Biochemist: The target is a phospholipase/carboxylesterase/thioesterase domain-containing protein from a Planctomycetota bacterium, and the binder is a 121-residue nanobody.

Target sequence: MLIYEVVPPKRRPRHETAFHCLVLHGLGDSMAGWMPAAPLFDLPELGWVFANAPDEYYGGYSWFELGERMYPDAAGVHRSRAELEETIDHLLGELAIPSERLFVLGFSQGCLMALELALRGPRVFAGVVAISGWVHGIEDYPAQFGAAAPEQHVLMTHGLLDPMLPIDVVRPQAAALKQLGLDLEWREYRKDHGLDPAMEVGDVRRWLNQRMAGALPKPDPLAT

Starting nanobody: QVQLVESGGRLVQTGGSLRLSCAASGDTISTYFLGWFRQAPGKEREFVAAISPDGKKTYYADSVAGRFTISRDNAKNTVALQMNSLKPEDTAIYYCAAWKGGGLGSSLSYWGQGTQVTVSS

Modelled complex:
Amino acid sequence: MLIYEVVPPKRRPRHETAFHCLVLHGLGDSMAGWMPAAPLFDLPELGWVFANAPDEYYGGYSWFELGERMYPDAAGVHRSRAELEETIDHLLGELAIPSERLFVLGFSQGCLMALELALRGPRVFAGVVAISGWVHGIEDYPAQFGAAAPEQHVLMTHGLLDPMLPIDVVRPQAAALKQLGLDLEWREYRKDHGLDPAMEVGDVRRWLNQRMAGALPKPDPLAT
Amino acid sequence: QVQLVESGGRLVQTGGSLRLSCAASGDTISTYFLGWFRQAPGKEREFVAAISPDGKKTYYADSVAGRFTISRDNAKNTVALQMNSLKPEDTAIYYCAAWKGGGLGSSLSYWGQGTQVTVSS
């Protein structure tokens, strides 16, 4: 089970279960490195969860090893997904929420892991935000889709100028997932590998708000 | 604050070899990842090679794997790129970079001014 920190929402209704967002950091980063994202997104009703990846990596943490040619270690990806699924079970119990009240937001390696959870795992999330990463084993789909994959809502974003993960490699992966019928929104920004604190953060904030509003049950007219 | 200065770029023939060097000043780079990126005319900057702080992990773009070798000398505060079997498509401005890994973006990265490599056919 992974180490994580919960940052409760700053504002929530007395009788309503809050949404939370699980954040998966990039290679060599940490939960502490991403904790400033909570105020940056300015979503006071949203709780935040920040996890450290399982492996130490030069003063931070790593989800999986990269080979010399930048290919993910498939066994490492599989182990980290298993640890995340165990951690999510514990987290959902701690928060007393269903997975449909949990967003997953991943950056770089964390983006790949968020897509692994969404596309191969059994849980329908509130939504998945996949930032500046890529798809592991694109050729495995649709055969390897988990039961939850058709029910997912994905926002996938990338930088036109990303020198680490060239958009010409990632854009066809996003297009392939859309062609397979996934509800995936693809957005491009004039940025490099990092998170753009203006346009991209604003779009993610708006998308998360739309997902929260659409996921709430409508009032029962007989109950009022 | 880290300042990076590349050197060694020049004109070479196809099939030739060239060694680029990058010297850091203002701070030690022993805790940083170091890498080389390149930008050909009319194209975006792309990854070439990277090396871990302790020098034990190296990473290469597919286009250069087996031909280029990255190395570092933490005592001299330098990183180098040995470029063998050069091709015309290797023609670019080569940039040295230093970073500590993830976070919120390029504000965690330092870049050199670049050195021109030209490979004639």

Where is the site?

Structural biologist: Mostly on target loops, including Y58, E65 to Y71, P163, M164 and D192 to L195, along with strand residues Y57 and F107. Numbering is sequential along each chain, not an antibody scheme. Every structure and binding change here is a computational prediction rather than an observation.

Initially, the binder's CDR1 and CDR2 loops gather around target Y57 and Y58, its framework meets target E68 to M70, P163 and M164, and CDR3 reaches target D29 and W34.

Biochemist: Does S106->G bring stronger predicted binding than the starting nanobody has?

Structural biologist: Yes, stronger binding is predicted, and this becomes the working design. Neither residue at this CDR3 position keeps a steady hold on the target, though binder F47 gains packing against target M164. Glycine may let the loop settle differently, but no direct contact explains the gain.

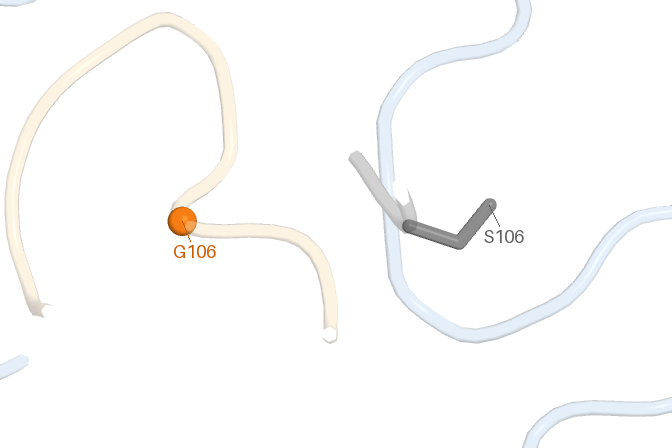
S106->G with the old binder laid onto the new pose, the old residue gray and the new orange; target residues, blue in close-ups, are too distant to appear here. In every panel, a dashed line is a polar contact in that particular model; a bond that most other predictions lack is treated as absent in the text.

Biochemist: How does T58->D/Y59->R compare with the working design?

Structural biologist: It probably underperforms by a wide margin. In the working design's CDR2, T58 hydrogen-bonds to target E68, while Y59 hydrogen-bonds to target Y57 and rests against L66 and M70. The candidate cannot be placed reliably, so its contacts are unknown. Aspartate could repel target E68, and arginine removes an aromatic ring, but this pair cannot separate those effects.

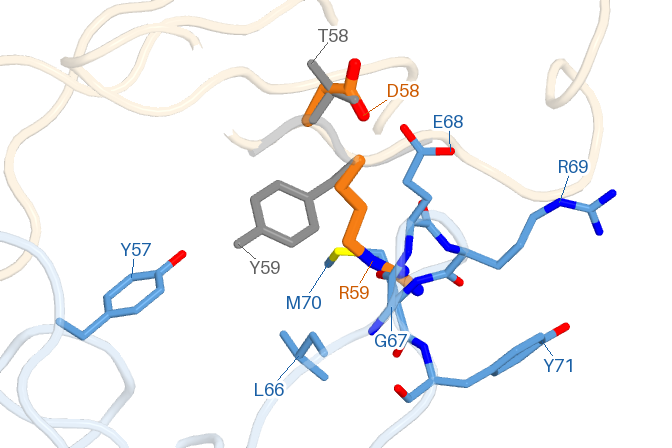
T58->D/Y59->R laid onto the earlier design's pose, with target Y57 and L66 to Y71.

Biochemist: Would G105->F be expected to bind more weakly or more strongly?

Structural biologist: Probably neither, so it is not kept. The CDR3 glycine only grazes target D29, W34, F107 and H193. Phenylalanine packs against target L195 and P197, and its backbone hydrogen-bonds to those of G194 and L195. The contacts do not explain why these additions bring no benefit.

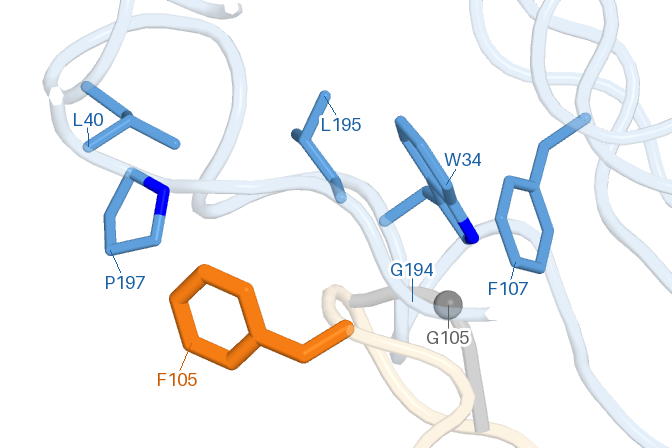
G105->F among target W34, L40, F107, G194, L195 and P197.

Biochemist: Does K57->R give better predicted affinity?

Structural biologist: No, predicted affinity is about equal, and lysine stays. Either CDR2 side chain lies against target Y57 and Y58 and forms a salt bridge with E65. Arginine adds a hydrogen bond to target Y58, while binder L104 trades target P36 for L195. Both long, positive side chains seem to do the same job.

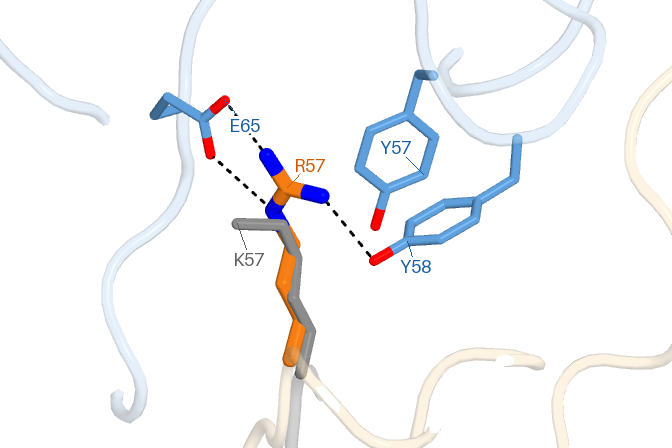
K57->R beside target Y57, Y58 and E65.

Biochemist: Does T58->K/G105->F strengthen the modelled binding?

Structural biologist: Yes, modelled binding strengthens, and both substitutions join G106 in the working design. Binder position 58 gives up its hydrogen bond to target E68, which lysine merely brushes. Binder F105 replaces glycine's glancing contacts with packing on target L40, L195 and P197, plus a backbone hydrogen bond to L195.

The ring suits that hydrophobic patch, yet alone it makes no difference. Lysine therefore seems to contribute, perhaps through attraction to target E68, though it is never tried without the phenylalanine.

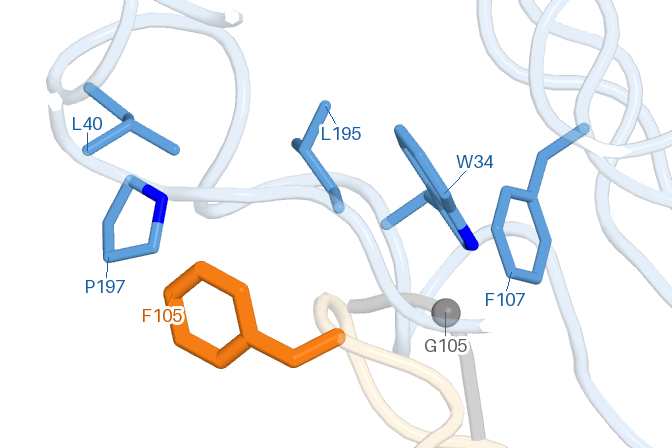
G105->F with target W34, L40, F107, L195 and P197.

Biochemist: How does Y59->W/L104->F affect the binder?

Structural biologist: It probably falls far below the working design. Tryptophan keeps tyrosine's packing on target L66 and M70 and adds E68, but hydrogen-bonds to the L66 backbone instead of Y57. In CDR3, L104 touches target W34, P36, A37, L40 and L195, whereas phenylalanine retains only W34 and P36.

Binder G102 gains a backbone hydrogen bond to target G28, but binder E44, F47 and K57 lose their packing on target L161, M164 and Y58, respectively. The larger side chains may shift the whole interface, and either could be responsible.

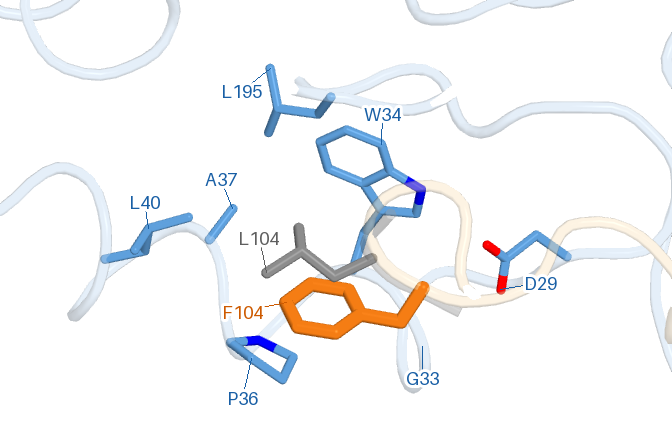
L104->F near target W34, P36, A37, L40 and L195.

Biochemist: Would P53->N/G106->A bind more weakly or more strongly?

Structural biologist: Much more weakly, by prediction, so it is dropped. Binder P53 in CDR2 sits against target Y58, and G106 skims target F107, H193 and G194. No dependable pose emerges for the candidate. Losing proline's rigidity and its packing on the tyrosine might matter, but the alanine cannot be ruled out.

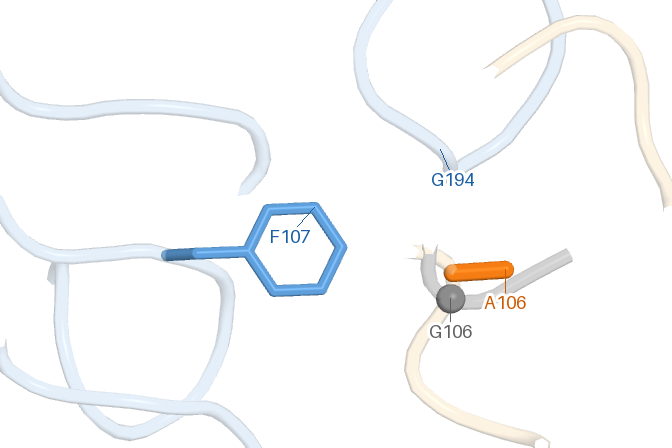
G106->A beside target F107 and G194.

Biochemist: Does G106->L give better affinity than the working design has?

Structural biologist: Yes, computed affinity is better, and leucine is carried forward. Where glycine only skims the surface, leucine packs against target H193. Binder G102 also gains a backbone hydrogen bond with target G28, while binder L104 leaves target P36, A37 and L40. CDR3 appears to resettle around the leucine. Since glycine itself improves on serine, size alone cannot explain this position.

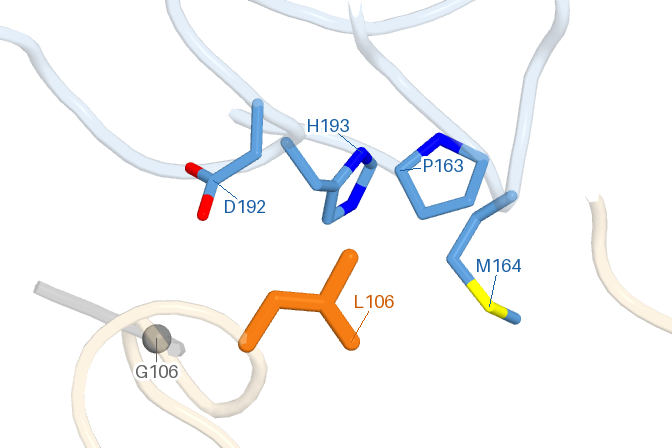
G106->L with the old binder laid onto the new pose, near target P163, M164, D192 and H193.

Biochemist: Does S52->V bring about stronger binding?

Structural biologist: No, predicted binding matches the working design, which keeps serine. This CDR2 serine both touches and hydrogen-bonds to target Y58. Valine, lacking a hydroxyl, preserves only the packing, and binder K57 stops packing on that tyrosine. The serine's hydrogen bond looks dispensable.

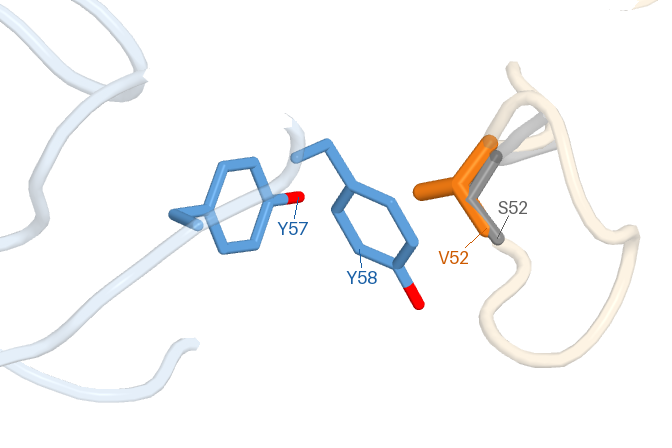
S52->V next to target Y57 and Y58.

Biochemist: How does G103->E fare against the working design?

Structural biologist: It probably matches it and is not adopted. The CDR3 glycine makes a backbone hydrogen bond to target D29, while glutamate finds no lasting contact. That bond may be worth little, perhaps because water can replace it.

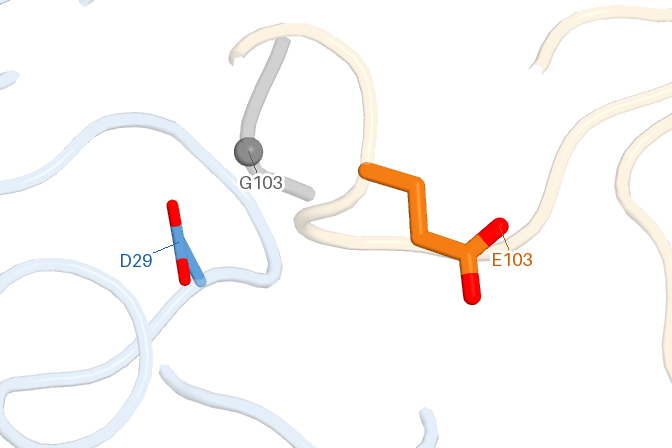
G103->E with target D29.

Biochemist: Would Y59->R alone bind more weakly or more strongly?

Structural biologist: Far weaker binding is expected, so tyrosine stays. Arginine still lies against target L66 and M70, but its hydrogen bond goes to the L66 backbone rather than Y57. Binder K57 gains packing on target Y57 without making up the loss.

This candidate isolates position 59. The earlier tryptophan loses the same hydrogen bond, suggesting that the site favors a ring that fits against the hydrophobic residues while presenting a hydroxyl to target Y57.

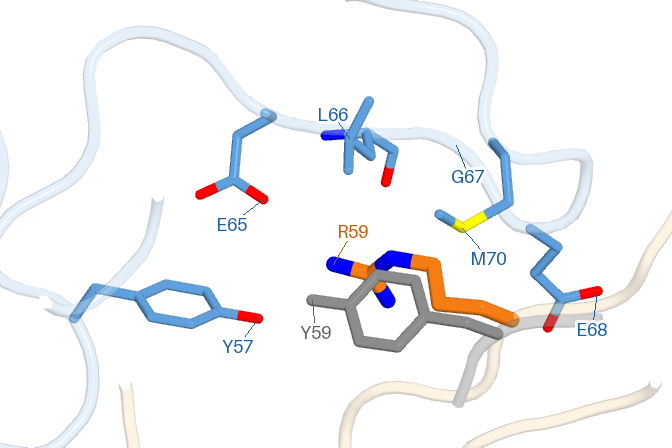
Y59->R among target Y57, E65 to E68 and M70.

Biochemist: Does G103->Q improve the computed affinity?

Structural biologist: No, it comes out about equal, and glycine remains. Like glutamate, glutamine loses the backbone hydrogen bond to target D29 and forms nothing stable in its place. With acidic and neutral versions behaving alike, negative charge seems unimportant here.

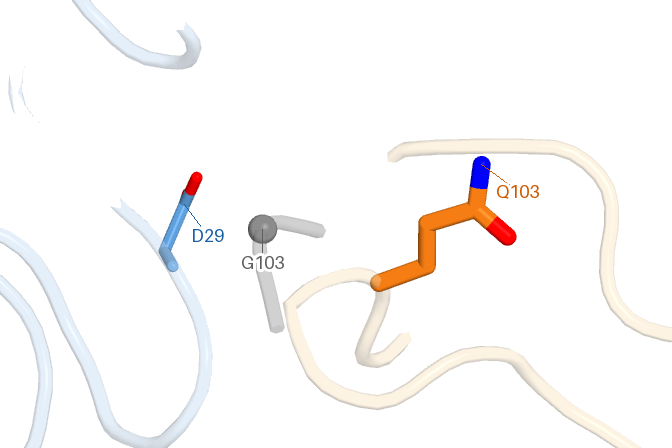
G103->Q with target D29.

Biochemist: Does F33->Y lead to stronger binding?

Structural biologist: No, predicted binding weakens sharply, so phenylalanine is retained. Binder F33 in CDR1 packs against target Y57 and Y58, whereas tyrosine keeps only Y57. CDR3 changes too: binder L104 returns to target P36, A37 and L40, and binder G102 loses its bond to target G28. The added hydroxyl may lack room or a polar partner, displacing the binder.

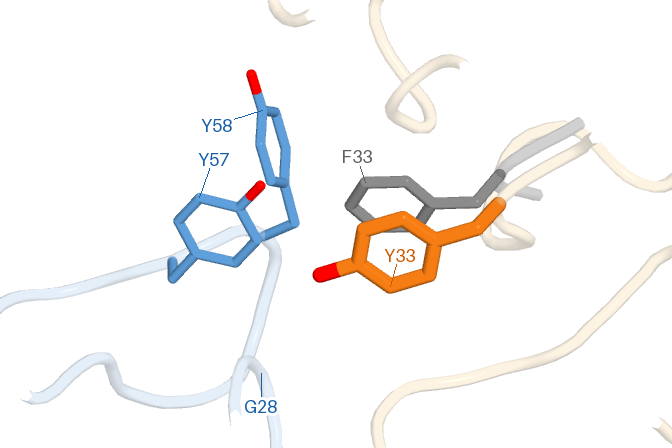
F33->Y near target G28, Y57 and Y58.

Biochemist: What does G103->Y/L104->V do relative to the working design?

Structural biologist: It probably performs about the same, and neither substitution is kept. Tyrosine reduces glycine's backbone hydrogen bond with target D29 to a faint touch. Binder L104 only brushes target G194 and L195 in the working design, while valine packs on target W34 and L195 and makes a backbone hydrogen bond with L195. The changes may cancel, or both may matter little.

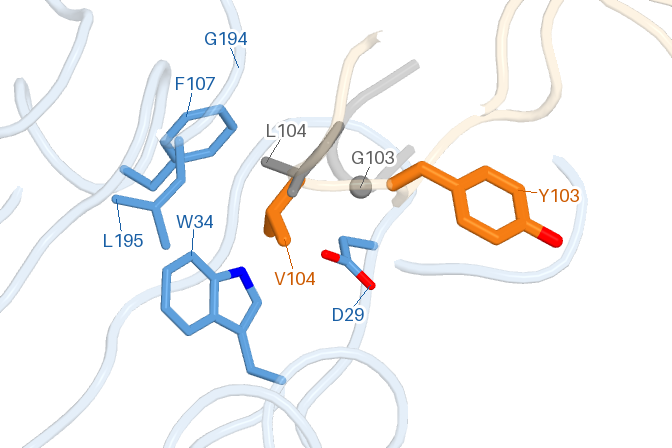
G103->Y/L104->V with target D29, W34, F107, G194 and L195.

Biochemist: Which design is best overall?

Structural biologist: The one carrying T58->K/G105->F/S106->L relative to the start. It is predicted to bind far better than the starting nanobody, and its interface is modelled with confidence.

Final sequence: QVQLVESGGRLVQTGGSLRLSCAASGDTISTYFLGWFRQAPGKEREFVAAISPDGKKKYYADSVAGRFTISRDNAKNTVALQMNSLKPEDTAIYYCAAWKGGGLFLSLSYWGQGTQVTVSS

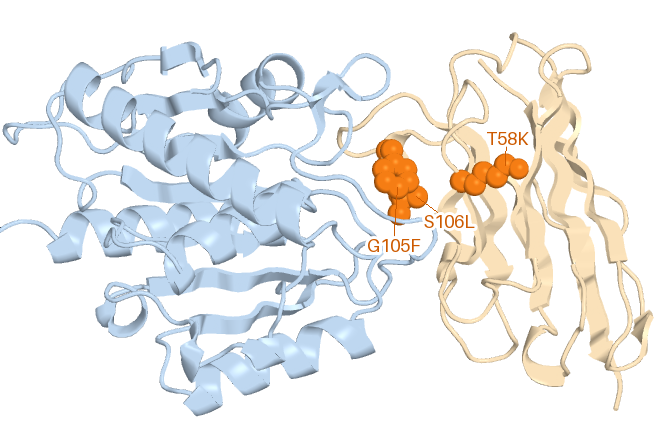
The whole final complex, with the target pale blue, the binder pale orange and the side chains that differ from the start as orange spheres.

Biochemist: So what does this target want from a binder?

Structural biologist: The predictions favor preserving the fit around target Y57 and Y58, especially phenylalanine at binder position 33 and tyrosine at 59. Nearby, position 57 accepts lysine or arginine opposite target E65, and 52 accepts serine or valine. Binder P53 and D54 also meet target Y58, and framework F37 and F47 cover target P163, M164 and M70, though no candidate isolates their contributions.

In CDR3, the predictions favor leucine at 106 against target H193, while 103 tolerates several side chains. They also favor lysine at 58 together with phenylalanine at 105, although neither is among the final design's steady contacts.

They argue against tyrosine at 33, arginine at 59, and the pairs T58->D/Y59->R, Y59->W/L104->F and P53->N/G106->A. Beside the target's two tyrosines, even one added hydroxyl can greatly weaken predicted binding.